# Designing a minibinder for an SRPBCC domain-containing protein

The target is an SRPBCC domain-containing protein from Eisenbacteria bacterium.

Target sequence: MSTPPATQVRVTRRFASPPERVFDTWLDPQRARTFLFSTPAGEIVRAEIDPRVGGTFRIVDRRQGKDVEHVGTYLELERPRRIAFEYSADHSDRSRVSLDVVPSGSGSGVTLIHELHPKWADFAERAHAAWTMMLEKLAATLGEGAPGAGGSPSRAA

Starting binder sequence: QKSKKEKKAEIAEKLVSNFLSMAEKNPDFIKELFKNGYDLDYLIVLAAKEEGVELSEEEVEEVKEIFLENLGEANPELKEAFEKYLSQ

Here is the predicted structure of the unmutated complex.
Amino acid sequence: MSTPPATQVRVTRRFASPPERVFDTWLDPQRARTFLFSTPAGEIVRAEIDPRVGGTFRIVDRRQGKDVEHVGTYLELERPRRIAFEYSADHSDRSRVSLDVVPSGSGSGVTLIHELHPKWADFAERAHAAWTMMLEKLAATLGEGAPGAGGSPSRAA
Amino acid sequence: QKSKKEKKAEIAEKLVSNFLSMAEKNPDFIKELFKNGYDLDYLIVLAAKEEGVELSEEEVEEVKEIFLENLGEANPELKEAFEKYLSQ
């Protein structure tokens, strides 16, 4: 059988916000609905988060008249430095995602690792792009979205 | 330096290659793709992101056309299966 290294997706990004803001924003349903599992053509129509170990989340993206339901269970929550969860877009094929948040200057360095199910190994580049876009949207949610945003938060307009 | 037209064609070819490879390994690939929230427009946006390219909505439609044409030339049955799910 194929080995796990070909199925691991790693995305890194710096944020101007401190680790506590990044961690808390990820787990706040009102804030998370602006970036987590959203797509360019979609609209998040449901965002439910129970932010405790063993708690679940359910985030629904409505695209072209069809609902895509993202569900998961939190495995680790170590404020402000680590979030890990099991994730599925249906009731099969679960995968693990972890987010490590470390101080970097006055802001944060974030590493997201998604351990894709082996059947999706050839889709790793798409998954990487999807998480990259989600982290870009997280920066926008934090008020940082534009290039050159280091040190000063961007404002929503 | 590649033209935007060349980049659009490369994005489409990369997606065709991914589809052929994934479908060969997993007969339920298309069904699972949609279950995971990957429609064709989104896949094109993601593939463009990989290449450092931003596409307008009009350009996404252009890449979609190229992709469907090339997929149909390579595997007509896979194209038909994919188009069925596009309409859902």

All structures and binding effects here are computed predictions, and none has been tested by experiment.

## Mutant 1

Is the parent (the best binder so far, here the starting design) improved by p.Lys25Leu with p.Leu33Phe?

Result: It appears not; predicted binding worsens sharply. In the parent, Lys25 on helix 1 forms a salt bridge with target Asp122, and Leu33 on helix 2 rests against target Trp120 and Phe123. The mutant has no reliable bound pose. Leucine cannot form the bridge, and phenylalanine may crowd the aromatic pair, but their effects cannot be separated.

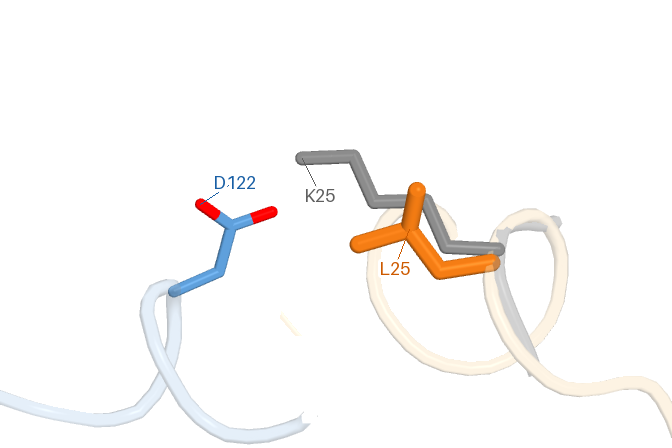
Close-up of p.Lys25Leu near target Asp122, with the old side chain gray, the new one orange and target residues blue. Each close-up shows one of several predicted models, with close polar atoms joined by dashes; the description keeps to bonds found in a majority of the models.

## Mutant 2

What is the expected affinity change for p.Phe34Asn?

Result: A large predicted decrease. Phe34, on helix 2, makes no consistent contact with the target, so lost contacts do not explain why the mutant cannot be placed with confidence. The ring may support the binder's own fold in a way that a small polar amide cannot.

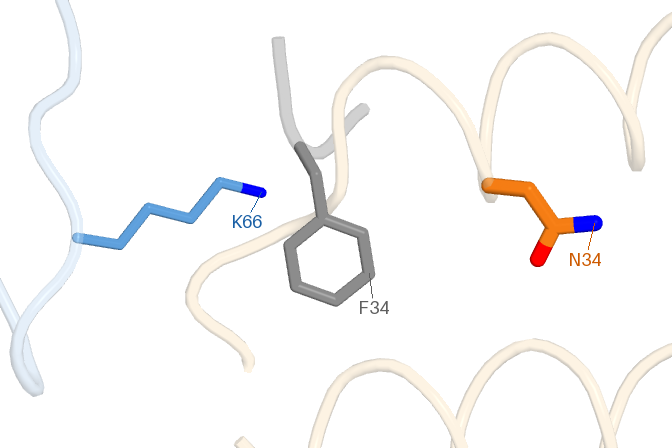
Close-up of p.Phe34Asn with target Lys66.

## Mutant 3

Would the p.Val45Ala mutant be expected to outcompete the parent for the target?

Result: No, plausibly it would lose by a wide margin. Val45, on helix 3, lies against target Met133, and with alanine the binding position becomes uncertain. A lone methyl group is probably too short to maintain this hydrophobic contact.

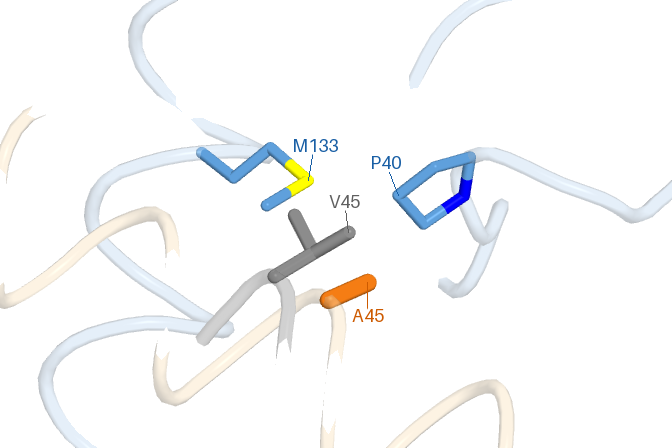
Close-up of p.Val45Ala with target Pro40 and Met133.

## Mutant 4

For p.Lys49Arg, what is the direction of any predicted change in binding?

Result: Downward; modeled binding deteriorates greatly. Lys49, on helix 3, runs along target Ala129, Thr132 and Met133 and forms a salt bridge with target Glu136. Arginine keeps the charge, yet yields no dependable complex. Its longer reach and broad tip may fit this stretch of target helix poorly.

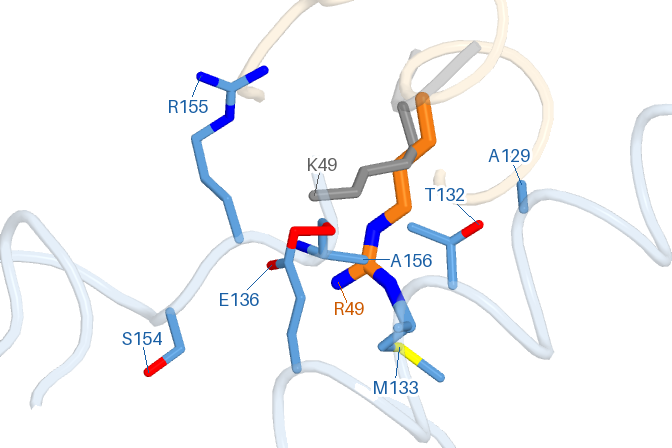
Close-up of p.Lys49Arg with target Ala129, Thr132, Met133 and Glu136.

## Mutant 5

In which direction do p.Lys25Ala and p.Asp39Phe together push predicted binding?

Result: Steeply downward. The parent's Lys25 pairs with target Asp122, while Asp39, in the loop between helices 2 and 3, pairs with target Arg63. Neither replacement can make a salt bridge, and the mutant's placement is unresolved. The lost charges are a likely cause, though neither mutation is tested alone.

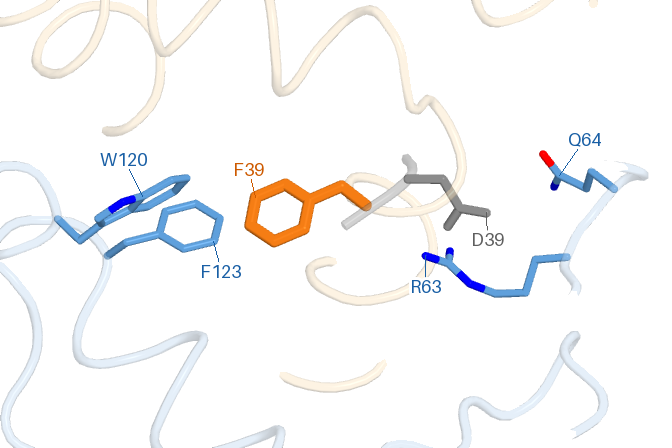
Close-up of p.Asp39Phe with target Arg63, Gln64, Trp120 and Phe123.

## Mutant 6

Is this binder improved by p.Asn36Tyr with p.Tyr42Phe?

Result: It appears not; predicted binding is much weaker. Asn36, on helix 2, touches target Ala89 and Trp120, and Tyr42, on helix 3, lies against the target loop at Thr39 and Pro40. The mutant gains a rigid ring at one site, loses a hydroxyl at the other, and has no trustworthy pose. Either change could be responsible.

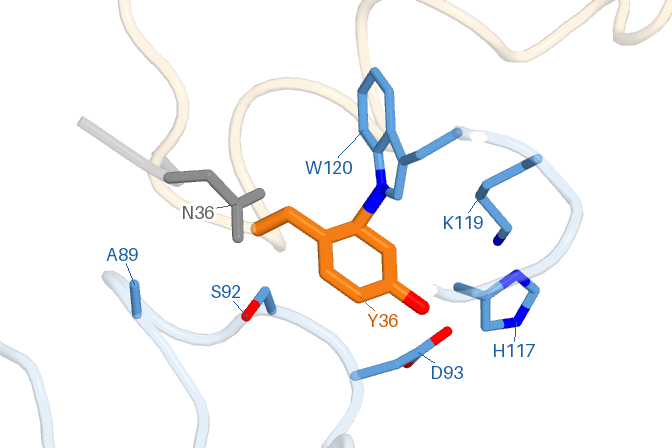
Close-up of p.Asn36Tyr with target Ala89, Ser92, Lys119 and Trp120.

## Mutant 7

What is the expected affinity change for p.Glu32Arg with p.Tyr42Phe?

Result: A large predicted decrease. Glu32, on helix 2, forms a salt bridge with target Lys119 and touches target Trp120, though it also sits near the like-charged target Asp93. Arginine might suit the aspartate but would repel the lysine. No clear binding mode emerges, and the accompanying change at Tyr42 obscures the role of the charge reversal.

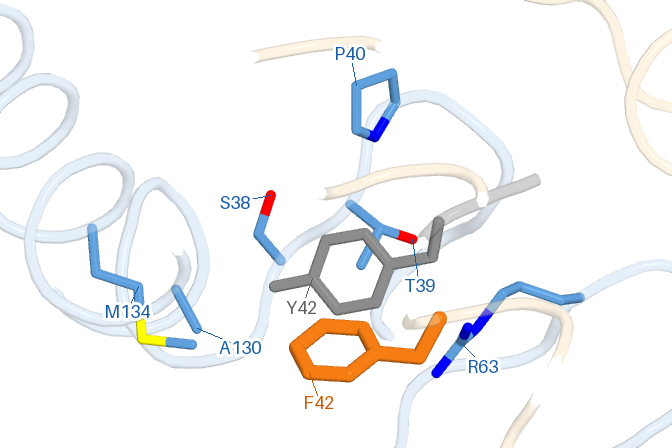
Close-up of p.Tyr42Phe with target Ser38, Thr39, Pro40 and Arg63.

## Mutant 8

Would a mutant carrying p.Glu32Phe and p.Leu46Glu be expected to outcompete the parent?

Result: No, plausibly it would lose heavily. Leu46, on helix 3, covers target Arg126, Ala129 and Ala130, and Glu32 pairs with target Lys119. The mutant cannot be positioned reliably. Burying a carboxylate against alanines is probably costly, and phenylalanine gives up the salt bridge, so both mutations are suspect.

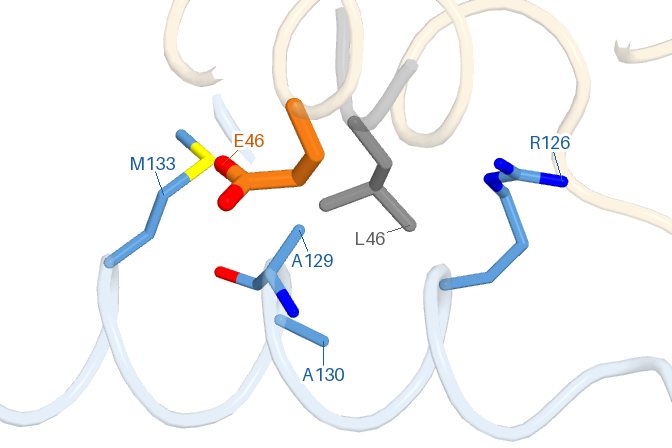
Close-up of p.Leu46Glu with target Arg126, Ala129, Ala130 and Met133.

## Mutant 9

For p.Asn26Phe, which way, if any, does predicted binding move?

Result: Downward; it deteriorates markedly. Asn26, in the loop between helices 1 and 2, only grazes target Lys119, which does little to explain why the mutant lacks a credible pose. Asparagine often stabilizes turns and helix ends, so phenylalanine may disturb the binder's local shape.

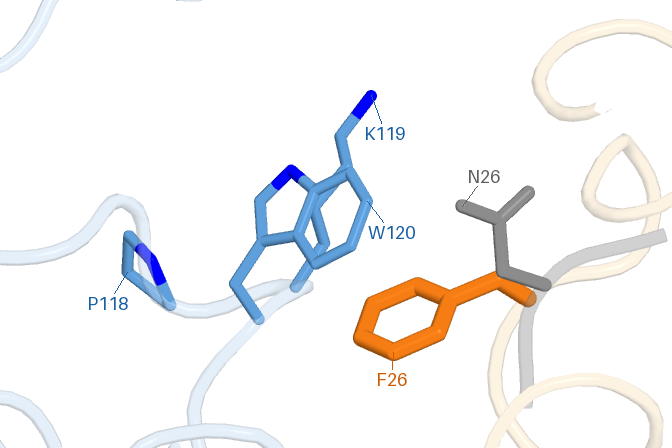
Close-up of p.Asn26Phe with target Pro118, Lys119 and Trp120.

## Mutant 10

In which direction does p.Tyr42Phe alone push predicted binding?

Result: Far downward. Phenylalanine retains the ring that meets target Thr39 and Pro40, yet the complex becomes uncertain. The hydroxyl seems to matter, although the parent's contacts show no hydrogen bond from it to the target. This mutation could by itself account for mutants 6 and 7, so they say little about p.Asn36Tyr or p.Glu32Arg.

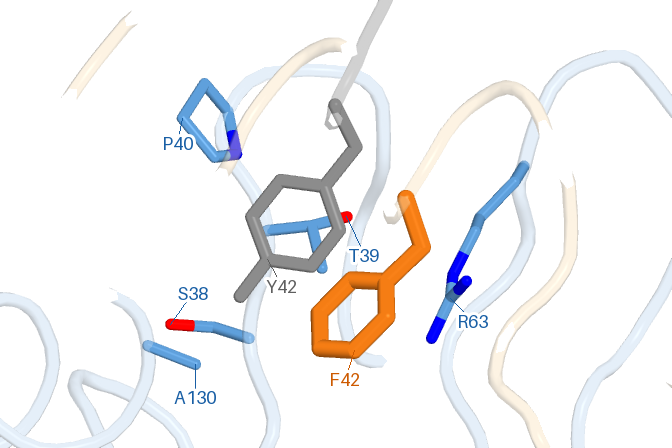
Close-up of p.Tyr42Phe with target Ser38, Thr39, Pro40, Arg63 and Ala130.

## Mutant 11

Is this binder improved by p.Leu33Val with p.Leu46Asn?

Result: It appears not; predicted binding worsens severely. In the parent, Leu33 meets target Trp120 and Phe123, and Leu46 meets target Arg126, Ala129 and Ala130. The mutant settles into no convincing pose. Valine is shorter than leucine and asparagine is polar, so either could weaken hydrophobic packing.

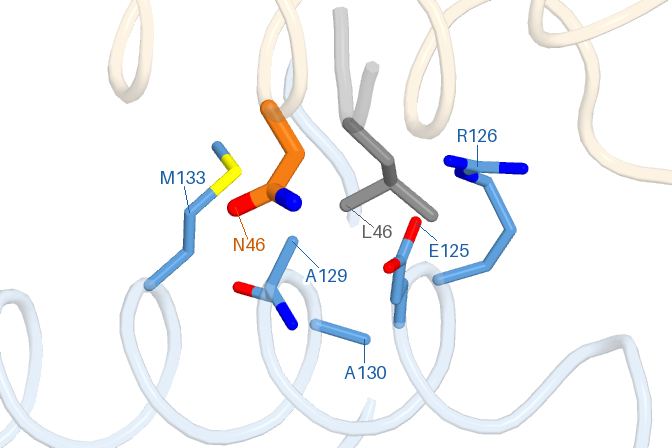
Close-up of p.Leu46Asn with target Arg126, Ala129, Ala130 and Met133.

## Mutant 12

What is the expected affinity change for p.Met22Lys with p.Glu50Arg?

Result: A large predicted decrease. Met22, on helix 1, nestles against target Trp120, Asp122 and Phe123. Glu50, on helix 3, lies against the like-charged target Glu125, but forms a salt bridge with target Arg126 and a hydrogen bond to its backbone. The mutant's position is poorly defined. Lysine brings charge to a largely aromatic patch and arginine would face another arginine; either may be harmful.

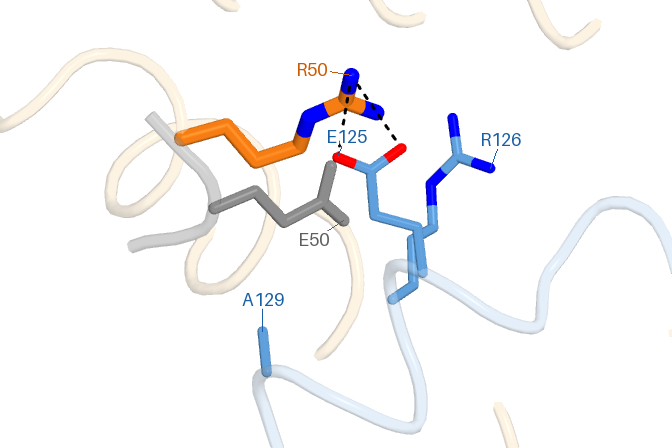
Close-up of p.Glu50Arg with target Glu125, Arg126 and Ala129.

## Mutant 13

Would a mutant carrying p.Asn36Met and p.Lys49His be expected to outcompete the parent?

Result: Yes, plausibly it would. Where Asn36 touches target Ala89 and Trp120, Met36 touches target Ser92 and Trp120. His49 keeps the lysine's contacts with target Thr132 and Met133 and replaces the salt bridge to target Glu136 with a hydrogen bond. It leaves target Ala129, which binder Glu50 now contacts.

Flexible, nonpolar methionine may suit the tryptophan, and compact histidine may fit the target helix where arginine seems not to. Neither mutation can take sole credit. Both are carried forward in the new parent.

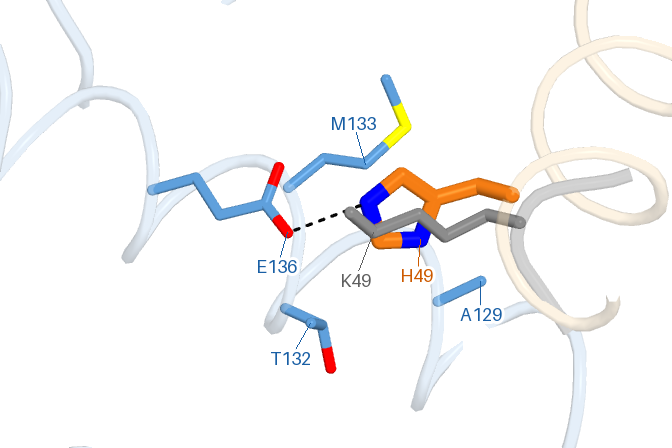
Close-up of p.Lys49His with target Ala129, Thr132, Met133 and Glu136.

## Mutant 14

For p.Phe29Leu, what is the direction of any predicted change in binding?

Result: Upward; modeled binding improves. Phe29, on helix 2, only brushes target Trp120, whereas Leu29 sits against both target Lys119 and Trp120. The smaller side chain may settle more closely onto this loop. The gain comes despite losses elsewhere: binder Met22 and Leu43 no longer touch target Phe123, and binder Glu50 loses its hydrogen bond to the backbone of target Arg126. This mutant becomes the parent.

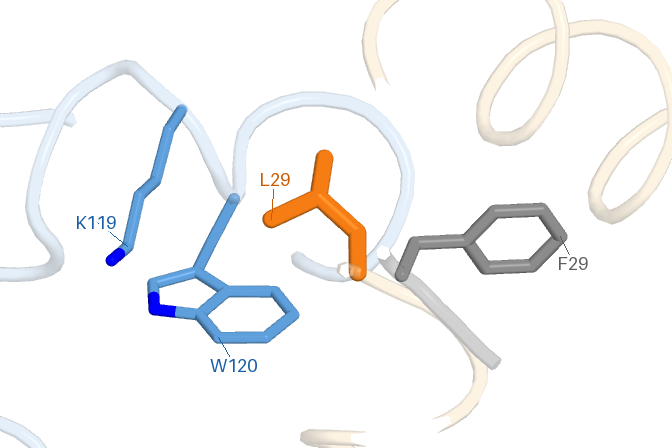
Close-up of p.Phe29Leu with target Lys119 and Trp120.

## Mutant 15

In which direction does p.Leu43Tyr push predicted binding?

Result: Sharply downward. Leu43, on helix 3, rests against target Arg126 in the parent, and with tyrosine no reliable pose remains. Although aromatic rings can stack on arginine, this one may be too bulky for the space. The parent is retained.

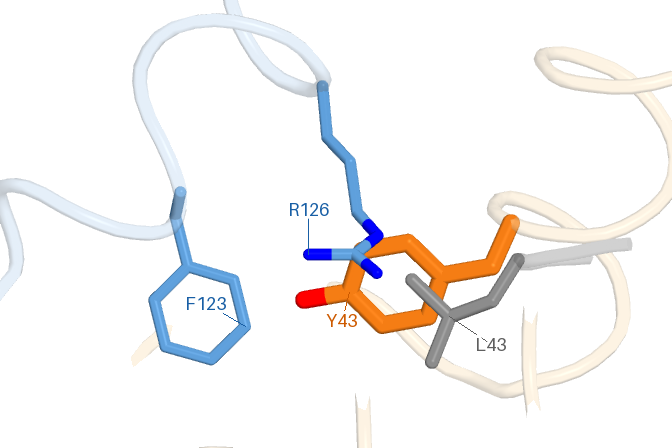
Close-up of p.Leu43Tyr with target Phe123 and Arg126.

## What the target wants from a binder

The best design overall is mutant 14, which carries p.Phe29Leu, p.Asn36Met and p.Lys49His. It has a confidently modeled interface and is predicted to bind far better than the starting design.

Final binder sequence: QKSKKEKKAEIAEKLVSNFLSMAEKNPDLIKELFKMGYDLDYLIVLAAHEEGVELSEEEVEEVKEIFLENLGEANPELKEAFEKYLSQ

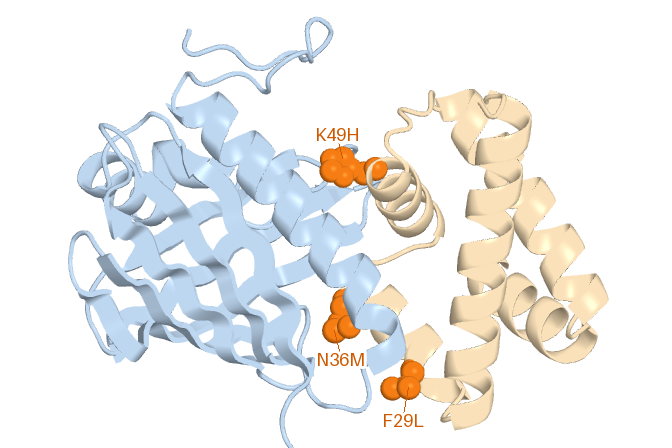
The final complex, with the target pale blue, the binder pale orange and side chains that differ from the start shown as orange spheres.

The predictions favor moderately sized nonpolar side chains around target Trp120, supplied by binder Met22, Leu29, Leu33 and Met36, with Leu33 and Tyr38 also meeting target Phe123. On binder helix 3, they favor Leu43, Val45 and Leu46 against the target helix from Arg126 to Met133, and tyrosine at 42 against target Thr39 and Pro40. Histidine at binder position 49, tested only alongside Met36, offers both packing and a hydrogen bond to target Glu136.

The favored design also keeps complementary charges: binder Lys14, Lys25, Glu32, Asp39 and Glu50 pair with target Glu125, Asp122, Lys119, Arg63 and Arg126, respectively. Binder Asn18 and Ser21 add hydrogen bonds to target Arg126 and Asp122. None of these polar positions is tested in isolation.

Single mutations argue against phenylalanine at binder position 26 or 42, asparagine at 34, tyrosine at 43, alanine at 45 and arginine at 49. Paired mutations suggest, less firmly, avoiding polar side chains at 22 and 46, size changes at 33, and loss of the charges at 25, 32, 39 and 50.